Design review: a three-helix minibinder against a DUF4465 domain protein

The target is a DUF4465 domain-containing protein from Rikenellaceae, a family of bacteria; the chain used here may be one domain of it. Target sequence: MRKIVLLLAVVAFVACDNDWVNDVKPRVYIESFEAEFEAGNSGDFEYGYETDEFKFEHFYNEEFGYWGGFVQTKKFDTDAANGLYENQYAVYSASASHGTGALLYYYDSYNEPCDIVIKGDHILTSVRLNLTTYTYASITNEDINTFARAFTDGDYLKVVFTSLKGDKEVGKVECYVVDYRDGKQLMATRWDIFDLTPLGKDYERVRVKIETTDVGEYGANTPLYIALDELSFL

The binder is a 75-residue minibinder built from three helices, with a loop between helices 2 and 3 and a loose tail at the end. Starting sequence: SKLKEALDDFAAKVAAAEPKDLKKLAKETEKELFEIIKEAKEAGEGVSMQYVKDMLSGQVGKRKEASGLAPFKAN

The predicted pose of the binder on its target:
């Protein structure tokens, strides 16, 4: 079940002394990823997600059970001892930000990108992000992940959103979901909200990447997952 | 495929290895698999090194749980 909420949104316009903003209260919608799994579906997740407004792309390679892009999940687990690959679909939270479902994104740099496809004239305004249990455990426990190390001063995990029209970048937002730079110790574990208005407007796709400071000889060591909920849009 | 055979071989080596050697074994396997994946990508097969690392971590984690060295719980 997709949730649509009428909000009096002021995120992009509160700091502006703009007469047209004061005369109009924009309607903000929220996607919370509540679709039911169909009869015959199993498990706590399903690949891809699509609404009237968006398509969240995915791929699946049957030979290896290898996937990338977006997955709907209904699994939540705050026991970091379960933060292993076999529990990769669990969000590090007691629940979804709203309802029972959330979206996961796994960053794959080898295949065609899995984007958020914008159907029509919608503008993304904000999103709540949360670490997955697997990623959380890998950055907080020195010995749980074979390749990843625990994060220390200067480390980060960031989700990069790039809005595109054709091949052209329209805007970009960097969301630091773990930020240990400059003495900070910030983690997105409480469905933290991130402003997407710098993506601009009039774009057709939003490309997602995940970057980290823990990179070895053979690529990133930190598991490159993030959970999304309450994607707000116009 | 060569990649599947290498991953199966890794699983067998993990089952036989002493727990103290698991991290080293995984890192040695990472190097070998990187070259296999590089060749596979040139031939159009799309499997990333990040995915392979996640799978290898999963195999080591299963082995540590079976030996009582890592806290792994059923979901």
């Amino acid at each position: 079940m997709r949730k649509i909420v009428l909000l009096l949104a002021v995120v992009a316009f509160v700091a502006c002394d703009n007469d047209w903003v004061n005369d109009v209260k924009p309607r903000v919608y929220i996607e919370s990823f509540e679709a039911e799994f169909e009869a015959g579906n199993s498990g706590d997740f399903e690949y891809g997600y699509e609404t009237d407004e968006f398509k969240f792309e995915h791929f699946y390679n049957e030979e290896f059970g290898y996937w990338g892009g977006f997955v709907q999940t209904k699994k939540f687990d705050t026991d970091a001892a379960n933060g292993l690959y076999e529990n990769q679909y669990a969000v590090y939270s007691a629940s979804a930000s709203h309802g029972t479902g959330a979206l996961l994104y796994y960053y794959d740099s080898y295949n065609e990108p899995c984007d958020i496809v914008i159907k029509g004239d919608h503008i993304l305004t904000s999103v709540r992000l949360n670490l997955t249990t697997y990623t959380y455990a890998s950055i907080t426990n020195e010995d749980i992940n074979t390749f990843a190390r625990a994060f220390t001063d200067g480390d980060y995990l960031k989700v990069v959103f790039t809005s595109l029209k054709g091949d052209k970048e329209v805007g970009k937002v960097e969301c630091y979901v773990v930020d240990y730079r400059d003495g900070k110790q910030l983690m997105a574990t409480r469905w933290d909200i991130f402003d997407l208005t710098p993506l601009g407007k009039d774009y057709e796709r939003v490309r997602v990447k995940i970057e980290t400071t823990d990179v070895g000889e053979y690529g990133a060591n930190t598991p490159l997952y993030i959970a999304l909920d309450e994607l707000s849009f116009l | 495929s060569k990649l599947k055979e290498a991953l199966d071989d890794f699983a067998a080596k993990v089952a036989a290895a002493e727990p103290k050697d698991l991290k080293k074994l995984a890192k040695e396997t990472e190097k070998e698999l990187f070259e296999i994946i590089k060749e596979a990508k040139e031939a159009g097969e799309g499997v990333s090194m990040q995915y392979v690392k996640d799978m290898l971590s999963g195999q080591v984690g299963k082995r540590k749980e079976a030996s009582g060295l890592a806290p792994f719980k059923a979901n």

Every structure described here is a prediction, and the verdicts on binding are likewise computed, from how good each predicted interface looks, with nothing measured in a laboratory.

In the starting model, helix 1 met the target through L3 and K4, both against the target's F64, with K4 also hydrogen-bonding to the backbone of the target's E63. Helix 2 ran past two target aromatics: the binder's A26 and K27 sat on F147, K31 and F34 on Y218, and E30 on both. The loop before helix 3 brought V47 and S48 to the target strand around Y66, while E45 lay near E63, two negative charges close together. Helix 3 was the most polar part. Its Y51 reached F64 and Y66, K53 hydrogen-bonded to N221 and to the backbone of G219 and A220, and D54 hydrogen-bonded to Y106 and Y134. This design was the first reference, and each step below was compared with the reference of its moment.

The first step combined three mutations, L3S/G46A/Y51F. It was predicted to impair binding severely, and the reference stayed as it was. In the reference, L3 rested on F64, G46 lay lightly against N61, Y66 and N111 in the loop, and the side chain of Y51 hydrogen-bonded to the backbone of F64. With all three changed, the model no longer placed the binder dependably, so there are no new contacts to read. Serine is smaller and more polar than leucine, which may have weakened the hold on F64, but the three effects cannot be separated here.

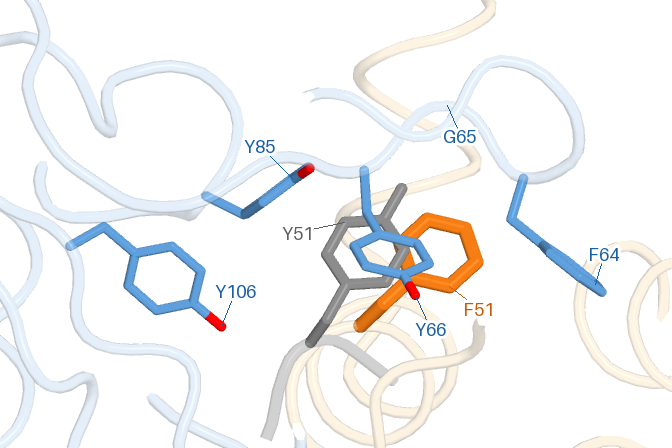
Y51F, one of three mutations made together, with the old side chain in gray, the new one in orange and the target's F64, G65, Y66, Y85 and Y106 in blue. Dashes in these pictures mark polar contacts in a single prediction; the text goes by what most predictions agree on, which may be fewer bonds.

Next came I37F, on helix 2 near the target's Y110. This mutation was predicted to impair binding, and the reference was kept. Isoleucine had only grazed Y110, whereas phenylalanine lay firmly against it. Around it, K41 gave up its contact with Y110 and V47 its contact with Y66, although M49 moved onto Y110 and S48 onto Y66. The extra bulk of the ring probably forced its neighbors to resettle, so a better local contact did not make a better interface.

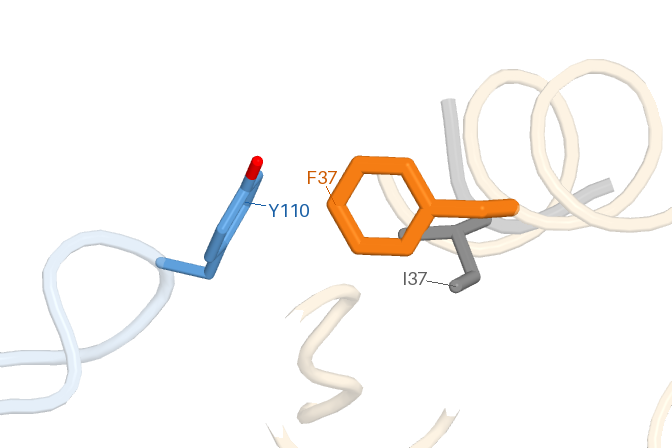
I37F beside the target's Y110.

A26L changed a small residue on helix 2 that sat against F147. Binding was predicted to suffer badly, and the reference did not change. The leucine kept F147 and added T146, but K23 lost its own contact with T146, and the backbone of S48 lost its hydrogen bond to Y66. A likely reason is size: leucine is much larger than alanine, and this spot may have little room.

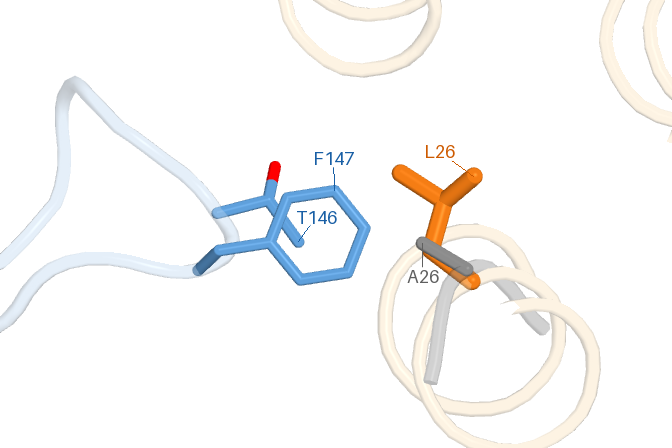
A26L facing the target's T146 and F147.

At E30, which lay across both F147 and Y218, the mutation E30F put an aromatic ring in place of a charged chain. The result was predicted to be far weaker binding, so the reference stood. Phenylalanine touched the same two target residues, and the changes elsewhere were mixed, so the contacts do not account for the size of the loss. One possibility is that the lost negative charge mattered on a helix rich in lysines.

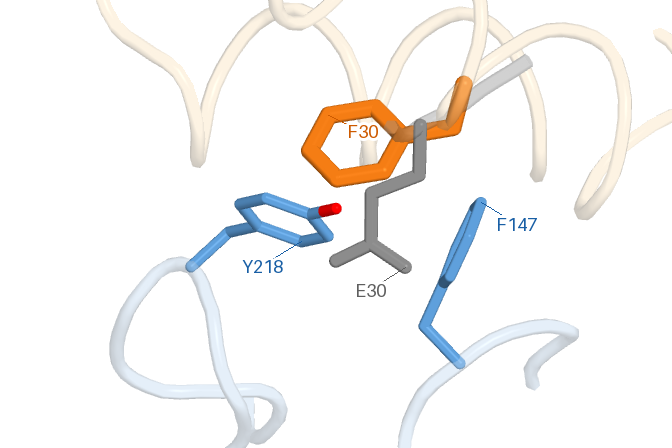
E30F against the target's F147 and Y218.

Y51F then appeared on its own, removing a single hydroxyl from helix 3. It was predicted to improve binding, and the design carrying F51 became the new reference. The hydrogen bond from the tyrosine side chain to the backbone of F64 was gone, but the ring still lay on F64 and Y66, and the residue's backbone kept its hydrogen bond to Y106. M49 lost its contact with Y218. The hydroxyl was evidently not essential in this setting, perhaps because the aromatic ring did most of the work. The result also suggests that Y51F alone does not explain the collapse of the earlier triple mutant.

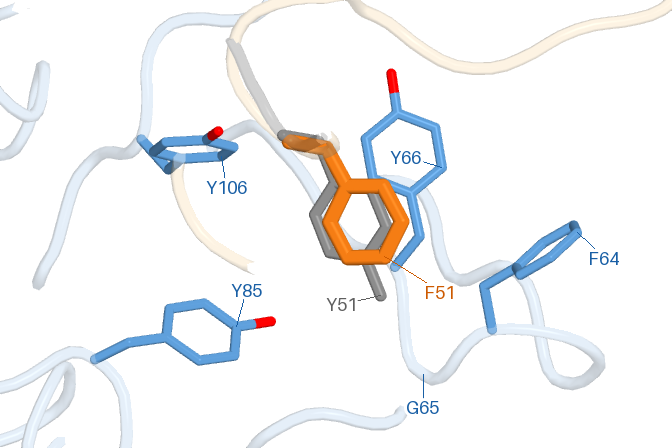
Y51F as a single mutation, near the target's F64, G65, Y66, Y85 and Y106.

The following step joined E30R/E65D/P71R. It was predicted to impair binding severely, leaving the F51 design as the reference. R30 still reached F147 and Y218, now with a positive charge in place of a negative one. Residues 65 and 71, which had brushed L84 and A81, lost even those slight contacts. K53 exchanged its hydrogen bond to N221 for one to the backbone of Y218. Reversing the charge at 30 is a plausible cause, in keeping with the loss seen for E30F, but the three mutations were not tested apart.

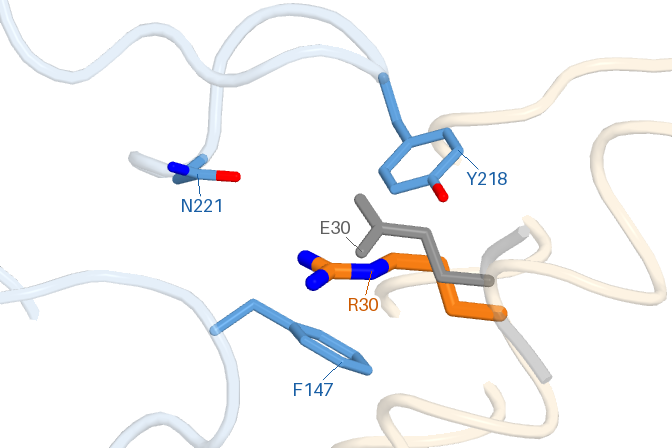
E30R, one of three mutations made together, near the target's F147, Y218 and N221.

E65R was tried alone, near the C-terminal end of helix 3. Its predicted binding was about the same as before, and the reference was retained. Where glutamate had only skimmed L84, arginine formed a salt bridge with the target's E86, and the backbone of Q50 gained a hydrogen bond to Y106. The opposite charges suit each other, yet no benefit followed; a salt bridge at the rim, open to water, often adds little.

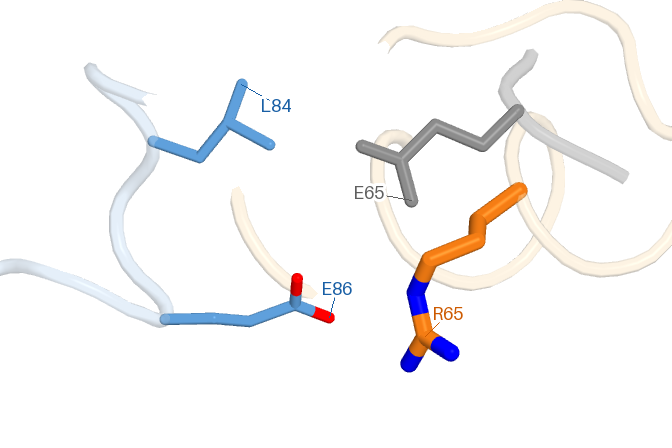
E65R by the target's L84 and E86.

The pair F34Y/G61Q was predicted to improve binding, and it was carried forward as the new reference. Y34 stayed on Y218 just as F34 had. G61, on helix 3, had made no steady contact; Q61 lay on L84, and its side chain hydrogen-bonded to the backbone of Y85 and I144. S57 lost a hydrogen bond to N145 in exchange. The new polar contacts at 61 make a reasonable explanation, since glycine has no side chain to offer, but the share owed to F34Y is unknown.

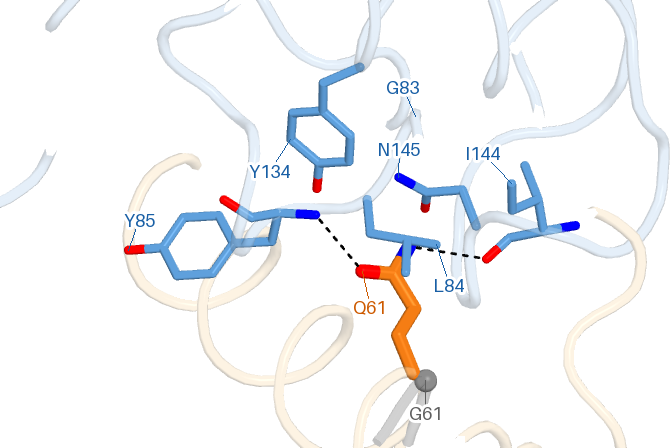
G61Q, made together with F34Y, among the target's G83, L84, Y85, Y134, I144 and N145.

A26R/E45A returned to helix 2 and the loop after it. The pair was predicted to impair binding, and the reference remained in place. R26 left F147 for T146, adding a side-chain hydrogen bond to its backbone. A45 lost the slight touch that E45 had made on Y110, while L7 lost F64 and K53 lost its contact with N221. Arginine, like leucine before it, is far bulkier than alanine, which may be the trouble at 26, though E45A could also have contributed.

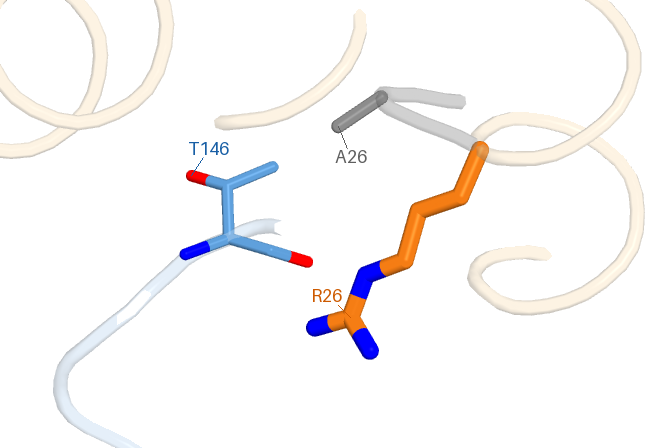
A26R, made together with E45A, with the old binder laid onto the new pose beside the target's T146.

D54Q replaced an acid on helix 3 with a longer, neutral amide. Binding was predicted to be impaired, and the reference held. D54 had hydrogen-bonded to Y106 and Y134. Q54 kept Y134, lost Y106, and found new partners in N145 and the backbone of N221, along with a contact on P223. Meanwhile Q50 lost L224 and K53 lost its contact with N221. More hydrogen bonds did not help; the loss of the negative charge next to these tyrosines may be what counted.

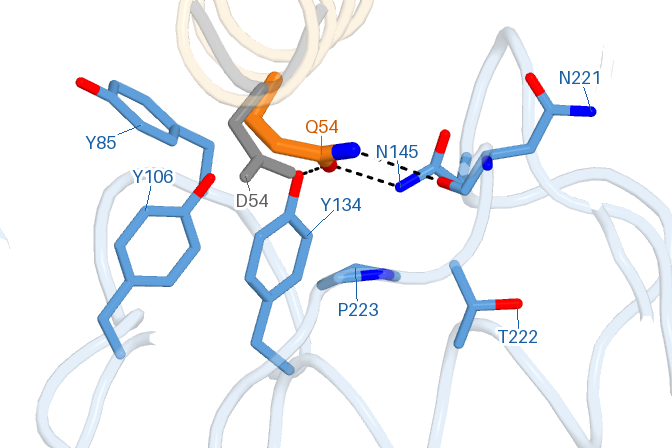
D54Q among the target's Y85, Y106, Y134, N145, N221, T222 and P223.

I37V/G46I/F51Y came as a set, and put tyrosine back at 51. It was predicted to improve binding and became the new reference. V37 lightly touched Y110. I46 settled on F59, and its backbone hydrogen-bonded to N61. Y51 kept F64 and Y66 but lost the backbone hydrogen bond to Y106. K27 regained F147 and K41 gained a hydrogen bond to N111, whereas A26 lost F147 and L7 lost F64. The greasy contact between I46 and F59 is a likely contributor, though the set does not show which mutation mattered most.

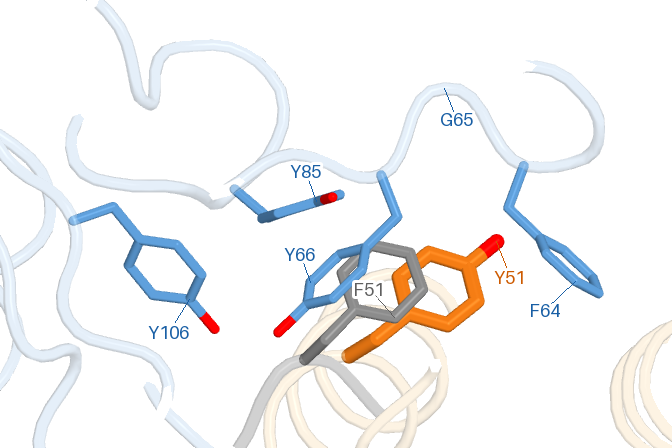
F51Y, one of three mutations made together, near the target's F64, G65, Y66, Y85 and Y106.

D9E/D54Q tested the amide at 54 again in this new background. It was predicted to impair binding, so the reference was unchanged. Residue 9, on helix 1, had no steady target contact before or after. Q54 held Y85 and Y134, kept its hydrogen bond to Y134, and added P223. Elsewhere V47 lost F64, and S48 lost a hydrogen bond to Y66. The pattern again fits a cost for losing the charge at 54.

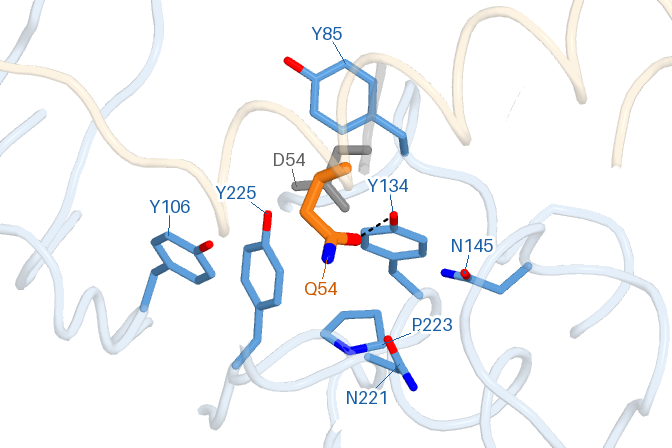
D54Q, made together with D9E, among the target's Y85, Y106, Y134, N145, N221, P223 and Y225.

D9E by itself was predicted to leave binding about where it was, and the reference was kept. The mutation adds one carbon, keeps the charge, and sits away from the target, so little change is unsurprising. It also points to D54Q as the main source of the loss in the step before.

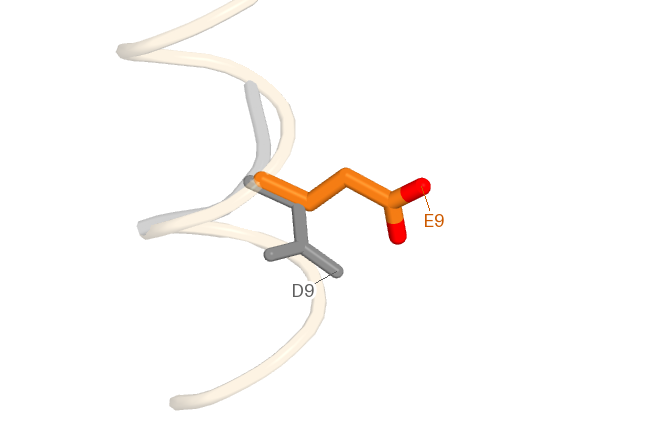
D9E on helix 1, with no target residue close enough to be drawn.

E30D/K53P altered helices 2 and 3 together. Predicted binding was severely impaired, and the reference stayed. E30 had spanned F147 and Y218; K53 had touched F147 and hydrogen-bonded to N221 and the backbone of G219 and A220. With both changed, the model gave no reliable placement for the binder. Proline tends to disrupt helices and cannot replace lysine's charge or hydrogen bonds, so K53P is the likelier culprit, but the shorter acid at 30 was not tested alone.

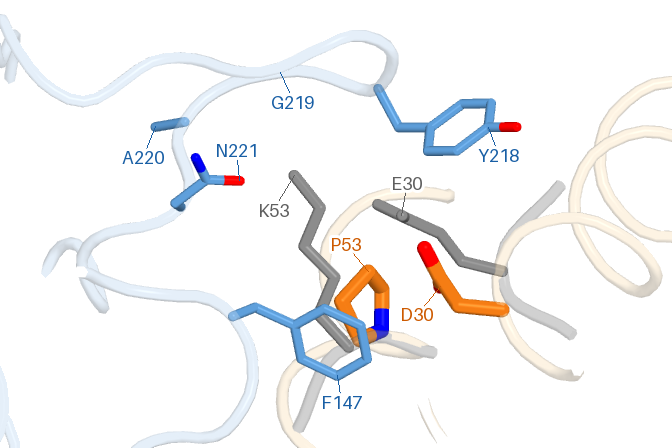
K53P and E30D, made together, near the target's F147, Y218, G219, A220 and N221.

L3I/D54L was predicted to impair binding, and the reference was not replaced. I3 remained on F64. L54 touched Y85, Y106, Y134, P223 and Y225, more residues than aspartate had, but the hydrogen bond to Y134 was lost. V47 also came away from F64. A greasy side chain cannot stand in for a charged one beside tyrosine hydroxyls, which is a fair inference here, although L3I may have played some part.

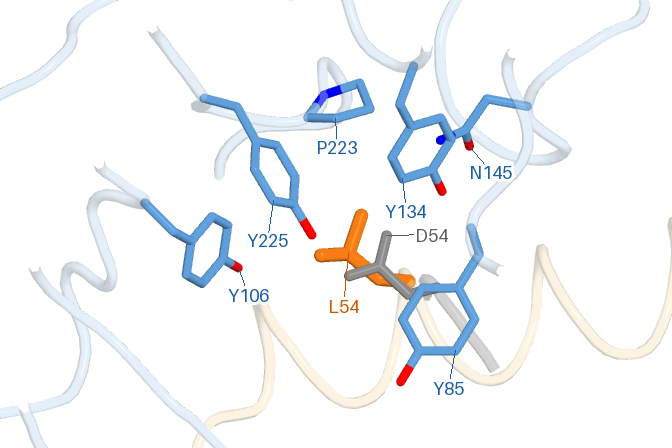
D54L, made together with L3I, among the target's Y85, Y106, Y134, N145, P223 and Y225.

The best design overall was therefore the one from the I37V/G46I/F51Y step. It differs from the start by F34Y, I37V, G46I and G61Q, with tyrosine at 51 as at the beginning, and is predicted to bind far better than the starting design. Final sequence: SKLKEALDDFAAKVAAAEPKDLKKLAKETEKELYEIVKEAKEAGEIVSMQYVKDMLSGQVQKRKEASGLAPFKAN

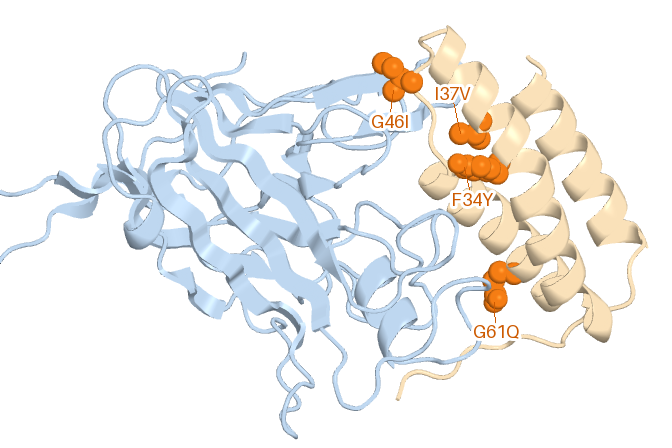
The whole final complex, with the target in pale blue, the binder in pale orange and the side chains that differ from the start as orange spheres.

What the predictions favor is a binder that meets this target's aromatic surface with fitted, often polar side chains rather than with sheer bulk. On helix 3, position 54 should stay aspartate: glutamine and leucine both gained contacts near Y134 and both lost predicted binding. K53 is well placed to hydrogen-bond around G219, A220 and N221, and proline there is best avoided, though it was tried only alongside E30D. Position 51 wants an aromatic ring over F64 and Y66; phenylalanine and tyrosine each appeared in improved designs, so the choice may depend on the surroundings. Glutamine at 61, near L84, looks useful, but it arrived together with F34Y.

On helix 2, position 26 favors small alanine near F147 and T146, with the arginine result clouded by E45A. Glutamate at 30 is the safest choice across F147 and Y218, since phenylalanine failed alone, and arginine and aspartate failed in company. An aromatic at 34 suits Y218. Near Y110, position 37 did poorly with phenylalanine, while valine was accepted within an improved set.

In the loop, isoleucine at 46 can cover F59, again with credit shared. On helix 1, a greasy residue at 3 matches F64, though neither serine nor isoleucine was tested there alone. Positions 9 and 65 tolerated single changes without gain. The broader caution is that an added contact, even a salt bridge or several hydrogen bonds, did not reliably bring better predicted binding.